Engineer: The target is a GNAT family acetyltransferase from Porphyromonadaceae.

Target sequence: MSFIELYPIPWGQEPPVHLRQIYEDAFPPEERRPWAQLFGLERCEHVAQLILSDGETVGFVVGWELPSSHYFEYLVIDPQRRGQGLGTKVLQRLGQLYDDEYPIVLEAEPAGYSPMAERRLGFYARFGLTVQPFAYRQPPYGEDLPWVDLHLLANRSLQEEDFLRIQQEIHSQVYRIPSPKQSPSDK

Starting minibinder: MTLENIMKLVESIRREFPDALLLLIMFRDDEGNEMVRAVIRHEGEVHQRFYRLEDGEFKLVEKR

Modelled complex:
């Protein structure tokens, strides 16, 4: 019955204001882009979309088409819709839309951060998005904010080479911060 | 661009590609035109199309 669609947000428009509160409640300041910066980037690789279920806005996704991955910076679903299978339908649709040779990747809090972080990891794992076995840090979104220890999740097992490439692409293209140089002989 | 012209574009694509899964990405090209890149998944095939907004309506300008 429910039909899930993604619709781009027209420039100069904000999504429904209740989504802002949901977003700001879900992510601490050091783990988030300021709300005003989520929408309106006019680049082919930036994918800022409303999520509609039968024409009703139920969330949003901010993603990036990177050279080696489909990176989802934010996936926000209205928590008031819990118990209706909405999150499942949204992830299933995202998997269909991005079904190609590149992995879907995203960042998520380790289980020890909160009960919500643990539930979220379990939810992602049901759709094949599993913690990759490499240390990942999210760069700061602004001056004086820290790097954040997070997991990188992917819908495929990444070799270390692929992980490092994807990490560099996220850091340099999304956060606009140079990745650390390799090995002791770095120049 | 508006939600209305985006929805009209979606209706046009779905008339050509019934039951397609659509991902529409807005961007502005180097000349300042408002553009949509459409990724269209239909019957196991993937089509890419580029549309330019002209006089309130998206016009197809490139297929890939």
């Amino acid at each position: 019955m429910s039909f899930i669609e993604l619709y781009p947000i027209p420039w100069g428009q904000e999504p429904p204001v209740h989504l802002r509160q949901i977003y700001e409640d879900a992510f601490p300041p050091e783990e988030r882009r300021p709300w005003a910066q989520l929408f309106g980037l006019e680049r082919c690789e930036h994918v800022a979309q409303l999520i509609l279920s039968d024409g009703e806005t139920v969330g949003f996704v901010v993603g990036w088409e990177l050279p080696s991955s489909h990176y989802f910076e934010y996936l926000v679903i209205d928590p008031q819709r819990r118990g209706q299978g909405l999150g499942t339908k949204v992830l299933q649709r995202l998997g269909q839309l991005y079904d190609d040779e590149y992995p879907i990747v995203l960042e998520a809090e380790p289980a020890g951060y909160s009960p919500m972080a643990e539930r979220r990891l379990g939810f992602y794992a049901r759709f094949g998005l599993t913690v990759q076995p490499f240390a990942y840090r999210q760069p700061p979104y602004g001056e004086d904010l820290p790097w954040v220890d997070l997991h990188l999740l992917a819908n495929r097992s990444l070799q270390e080479e692929d992980f490092l490439r994807i990490q560099q692409e996220i850091h340099s293209q999304v956060y606009r911060i140079p990745s650390p140089k390799q090995s002791p002989s770095d120049k | 661009m508006t939600l209305e012209n985006i929805m009209k574009l979606v209706e046009s694509i779905r008339r050509e590609f019934p039951d397609a899964l659509l991902l529409l990405i807005m961007f502005r090209d180097d000349e300042g035109n408002e553009m949509v890149r459409a990724v269209i998944r239909h019957e196991g095939e993937v089509h890419q199309r580029f549309y330019r907004l002209e006089d309130g309506e998206f016009k197809l300008v490139e297929k890939r």

Analyst: Nothing here is measured; all structures and effects on binding are computed predictions.

Engineer: Is complex formation favoured or disfavoured by L to F at position 23 of the binder?

Analyst: Disfavoured, in the prediction. L23, on the binder's first strand, rests against Y98 in a target helix. Phenylalanine keeps that contact and also reaches the target's L6, V47, Q49 and L97, while binder R28 gains a backbone hydrogen bond with target E42. However, binder L21 leaves target Q96, and binder R41 loses its hydrogen bond to the backbone of target L97. The larger ring may make room at its neighbours' expense. Leucine stays.

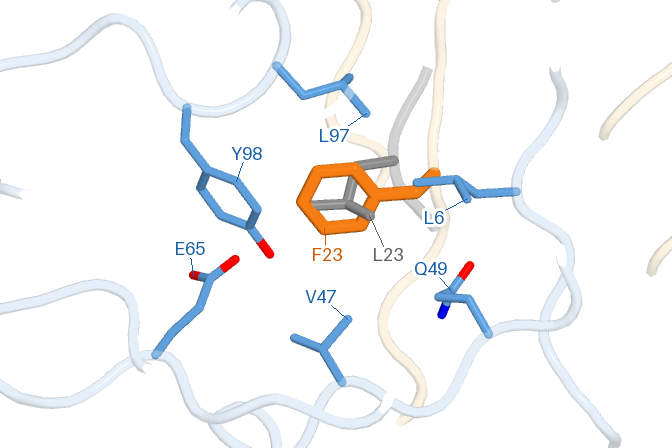
L to F at position 23 near target L6, V47, Q49, L97 and Y98, with the old side chain gray, the new one orange and target residues blue. In every panel, a dashed line is a polar contact in that particular model; the text counts only contacts that most of the models share.

Engineer: L to Q at position 24: good idea or bad idea for binding?

Analyst: Bad idea; predicted binding drops sharply. L24, on the same strand, lies against target P8, and its backbone hydrogen-bonds to target Q49. With glutamine, the binder has no reliable placement, so its contacts can't be read. A polar amide is probably a poor substitute for leucine against a proline ring. The starting design remains the running best.

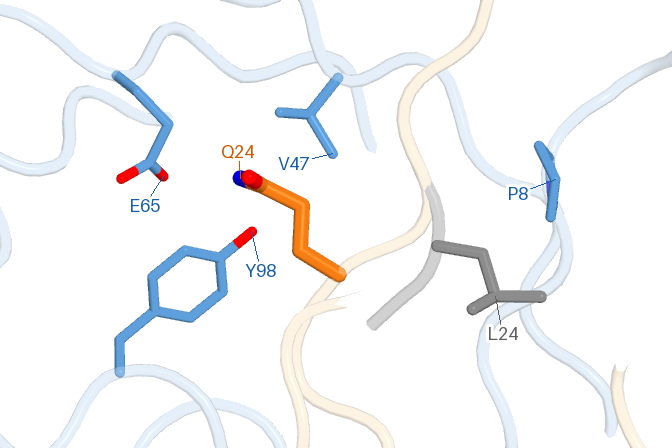
L to Q at position 24, overlaid on the earlier design's pose, with target P8, V47, E65 and Y98.

Engineer: Would L to A at position 23 help or hurt the interaction?

Analyst: It is predicted to hurt. Alanine gives up the contact with target Y98 and only grazes L97, and binder L24 loses its backbone hydrogen bond to target Q49. Since phenylalanine also does worse, I infer that this spot suits a medium-sized hydrophobic side chain. We keep leucine.

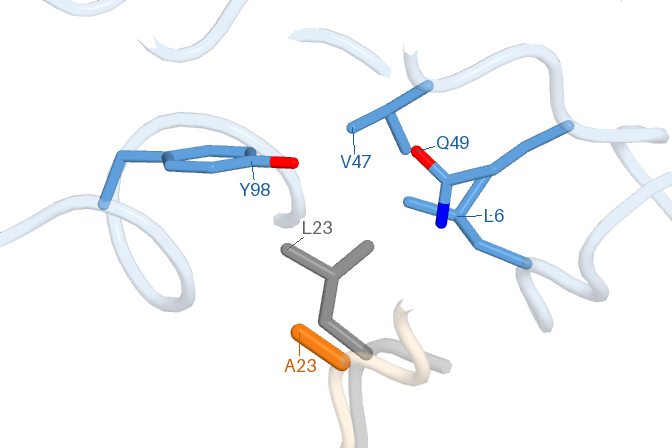
L to A at position 23, with target L6, V47, Q49 and Y98.

Engineer: Does L to Q at position 3 favour or disfavour the complex?

Analyst: Neither; modelled formation is essentially unaffected. L3, in the binder's helix, only brushes the target's Y7 and P10. Glutamine brushes those and Q13 too. With so little contact, there is probably little hydrophobic packing to lose. The mutation is not carried forward.

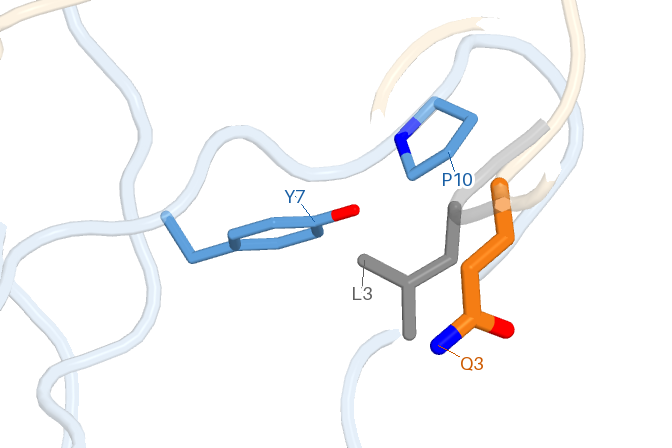
L to Q at position 3, with target Y7 and P10.

Engineer: Is I to Y at position 6 a good idea or a bad one?

Analyst: Neither, really. Predicted binding holds steady. I6, also in the helix, sits against target Y7 and P8, whereas tyrosine covers P8 and P10. Binder L3 gains contact with target Y7 and L50, but binder L24 loses its hydrogen bond to target Q49, and binder I25 leaves target V47. The gains and losses seem to cancel, and isoleucine stays.

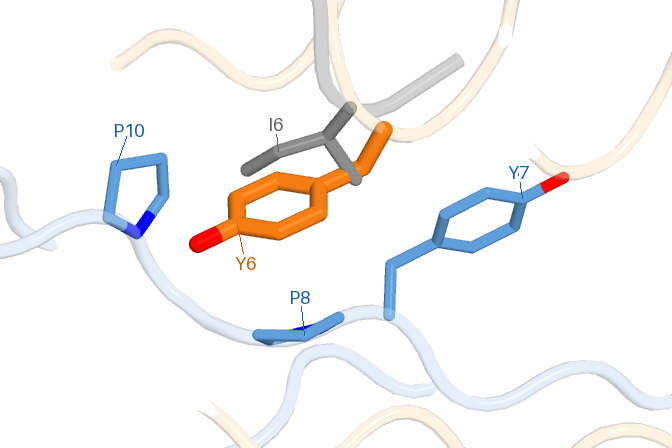
I to Y at position 6, with target Y7, P8 and P10.

Engineer: Would L to I at position 3 help or hurt?

Analyst: Neither, by the prediction. Isoleucine settles against target P10, where leucine only skims Y7 and P10. Both a polar and a branched hydrophobic replacement are tolerated, suggesting that this position contributes little. The running best is unchanged.

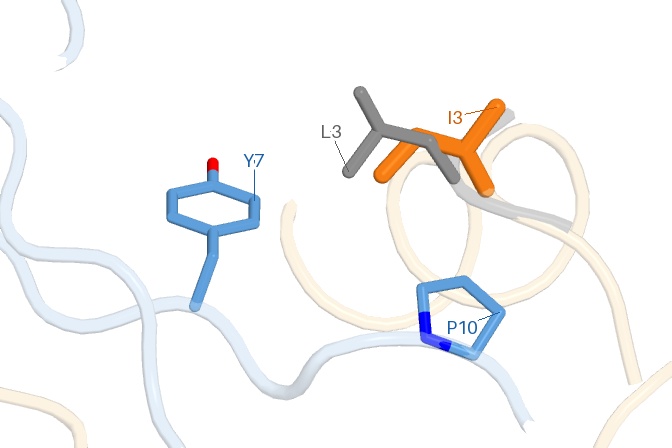
L to I at position 3, with target Y7 and P10.

Engineer: Is complex formation favoured or disfavoured by R to Y at position 28?

Analyst: Strongly disfavoured, as modelled. R28, on the first strand, lies against the target's W11 and E42 and forms a salt bridge with E42. The tyrosine variant finds no convincing binding position, so any explanation is tentative. A broad, rigid ring may not fit where a flexible chain can bend alongside the tryptophan. Tyrosine is dropped.

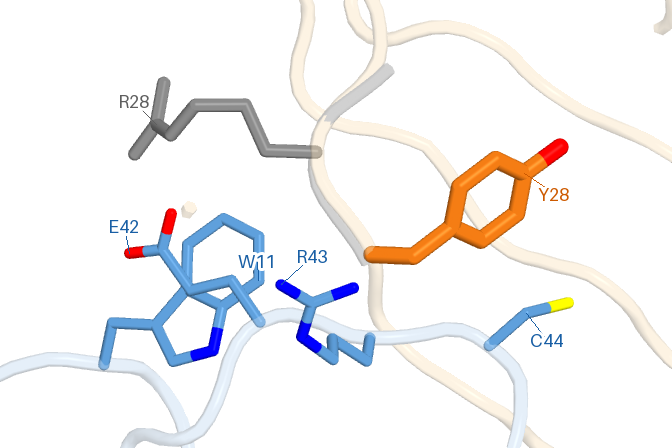
R to Y at position 28, overlaid on the earlier design's pose, with target W11, E42, R43 and C44.

Engineer: R to H at position 49: good idea or bad idea?

Analyst: Good idea; predicted affinity rises. This position is on the binder's third strand, and neither arginine nor histidine makes lasting contact with the target. Elsewhere, binder L24 loses its backbone hydrogen bond to target Q49, so that bond appears dispensable. The contacts don't explain the gain. The H49 design becomes the running best.

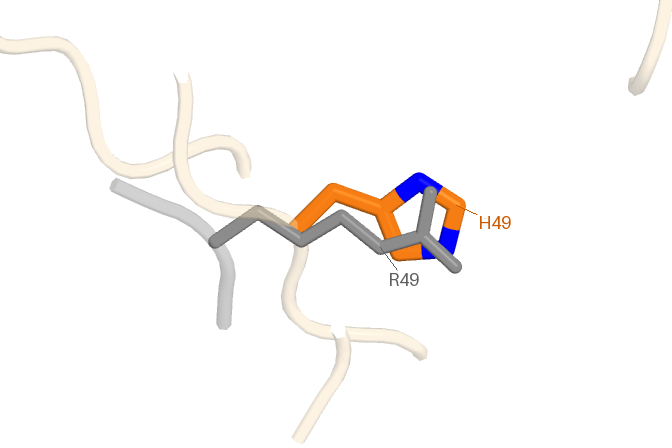
R to H at position 49, with no target residue close enough to be drawn.

Engineer: On that design, would E to D at position 34 help or hurt?

Analyst: Neither, really, in the model. E34, on the binder's second strand, leans against W11 in a target loop. Aspartate has the same charge but is a carbon shorter and hardly reaches the ring. That contact seems to matter little. Glutamate stays.

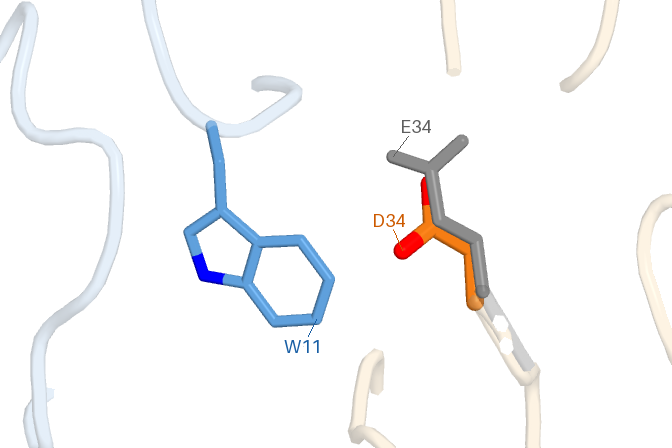
E to D at position 34, with target W11.

Engineer: Does R to T at position 14 favour or disfavour the complex?

Analyst: Neither; predicted formation is much the same. From the binder's helix, R14 touches target F3 and forms a salt bridge with E5. The short, neutral threonine keeps neither contact. Salt bridges exposed to water often add little, which may be the case here. The running best retains arginine.

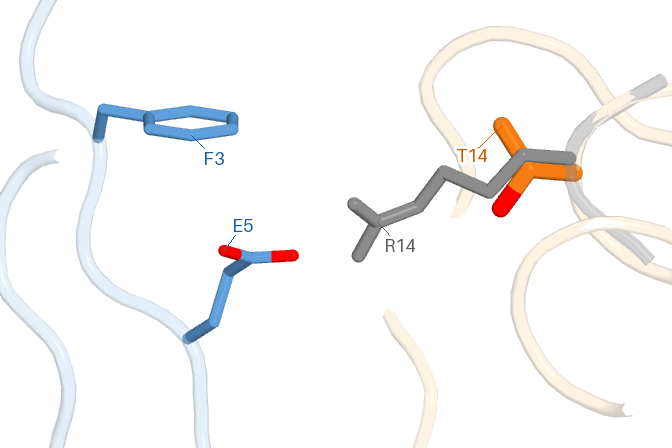
R to T at position 14, with target F3 and E5.

Engineer: F to M at position 27: good or bad for binding?

Analyst: Neither. Computed binding holds steady. In the running best, F27 on the first strand makes only glancing contact with the target's W11 and C44, and methionine does likewise. The interface apparently has no particular need for an aromatic ring here. The mutation is set aside.

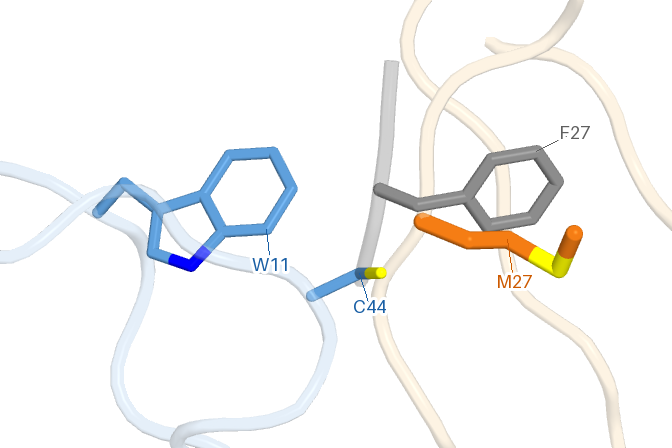
F to M at position 27, with target W11 and C44.

Engineer: Would R to K at position 41 help or hurt?

Analyst: Neither is predicted. R41, on the second strand, rests on target L97 and hydrogen-bonds to the backbone of Q96, L97 and D99, where a target helix ends. Lysine loses the packing but keeps those bonds. Helix ends like this expose carbonyl oxygens, which probably suit either long, positively charged side chain. Arginine stays.

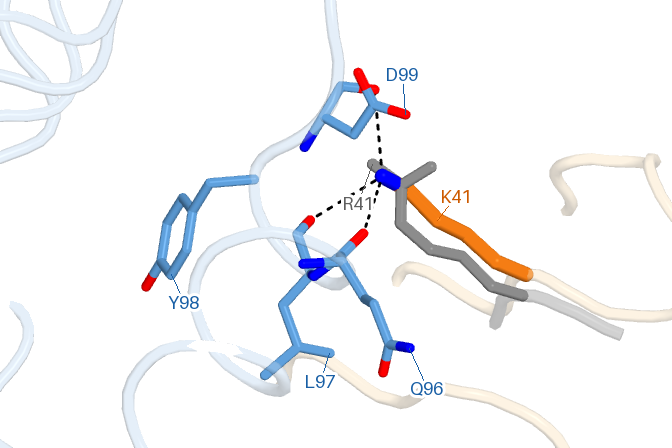
R to K at position 41, with target Q96, L97, Y98 and D99.

Engineer: With H49 now in place, is the complex favoured or disfavoured by L to A at position 23?

Analyst: Strongly disfavoured in the prediction, a larger setback than on the starting design. Alanine again abandons target Y98 and just brushes L97. This time binder R41 also loses its hydrogen bond to the backbone of target D99. Leucine may both fill this space and help seat the neighbouring strand against the helix end, and it is retained.

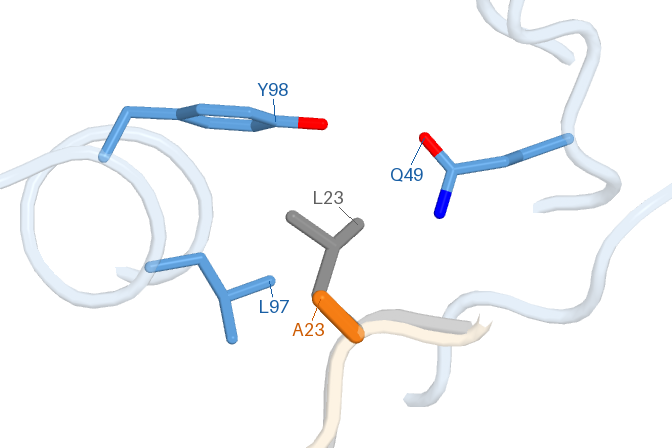
L to A at position 23, with target Q49, L97 and Y98.

Engineer: R to M at position 28: good idea or bad idea?

Analyst: Good idea; modelled affinity rises. Methionine gives up the salt bridge with target E42, keeps the contact with W11 and adds one with R43. Elsewhere, binder M1 meets target W11, binder L23 meets target L97, and binder R37 forms a salt bridge with target E65, though binder M7 leaves target Y7.

Losing the charge alone therefore seems unlikely to explain tyrosine's result. Arginine and methionine are both unbranched and flexible, and methionine may do better by offering W11 a nonpolar partner without putting a positive charge beside R43. The design with M28 and H49 is the new running best.

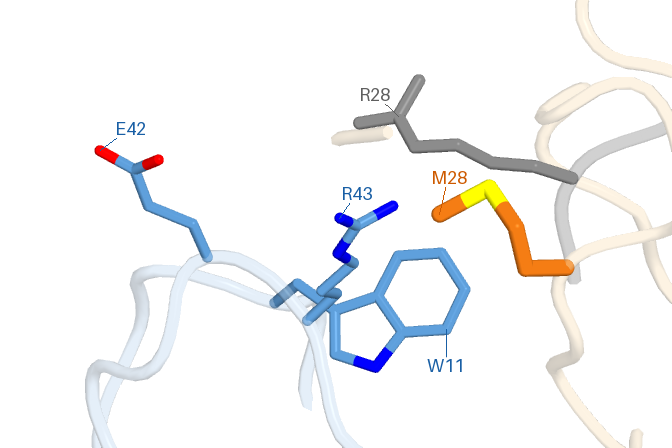
R to M at position 28, with target W11, E42 and R43.

Engineer: Would R to Q at position 41 help or hurt?

Analyst: Hurt, according to the prediction. In the running best, arginine bonds to the backbone of target Q96, L97 and D99 and lies against L97 and D99. Glutamine keeps only the bond to Q96. Given that lysine is tolerated, reach and positive charge probably matter here, though these variants don't separate the two. We keep arginine.

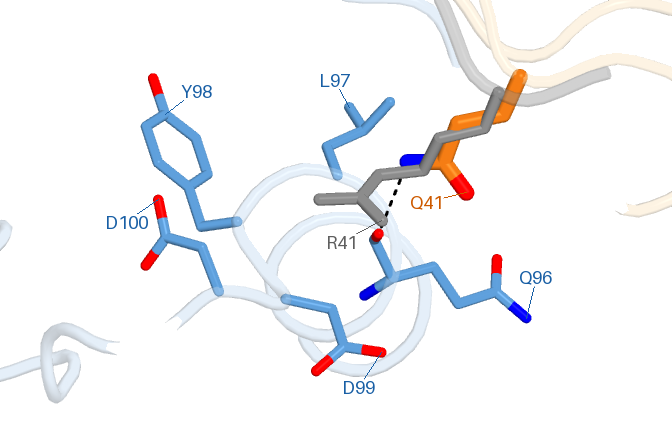
R to Q at position 41, with target Q96, L97, Y98, D99 and D100.

Engineer: Is complex formation favoured or disfavoured by V to L at position 10?

Analyst: Neither; formation is predicted to be about the same. V10, in the binder's helix, sits against Y7 on a target strand. Leucine meets the same ring and finds no new partner, so its extra carbon seems to add little. Valine stays.

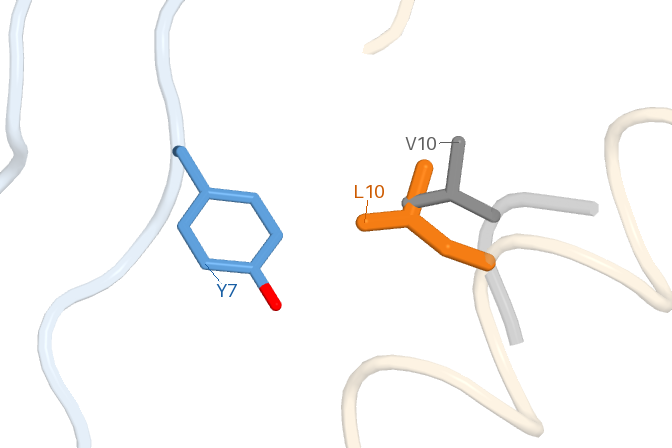
V to L at position 10, with target Y7.

Engineer: Which design is best overall?

Analyst: The one with R to H at position 49 and R to M at position 28. It is predicted to bind far better than the start, with a confidently modelled interface.

Final sequence: MTLENIMKLVESIRREFPDALLLLIMFMDDEGNEMVRAVIRHEGEVHQHFYRLEDGEFKLVEKR

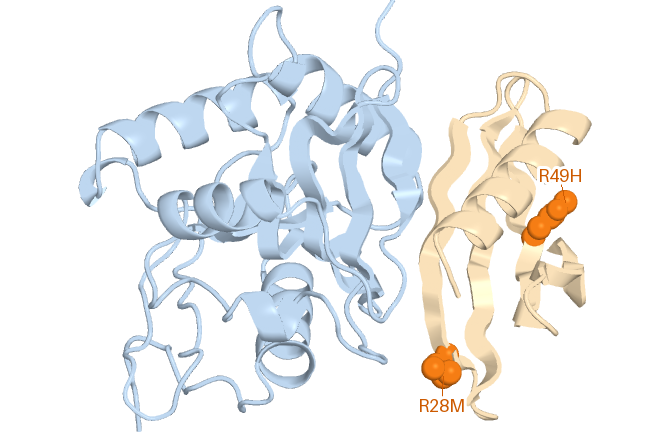
The whole final complex, with the target pale blue, the binder pale orange and side chains that differ from the start as orange spheres.

Engineer: So what does this target want from a binder?

Analyst: The predictions favour a hydrophobic first strand. That means leucine at 23 against the target's L97 and Y98, leucine at 24 against its P8, and flexible methionine at 28 against its W11 and R43. Binder L21, I25 and M26 extend that surface, though no round tests them. At 41, they favour a long, positive side chain, arginine or lysine, that reaches the backbone where the target helix ends. Histidine is preferred to arginine at 49, for reasons the contacts don't reveal.

Binder positions 3, 6, 10, 14, 27 and 34 tolerate the mutations tried, and neither salt bridge, to target E5 or E42, appears necessary. The changes the predictions advise against are shrinking 23 to alanine or enlarging it to phenylalanine, putting polar glutamine at 24, putting a rigid tyrosine at 28, and using the shorter, neutral glutamine at 41.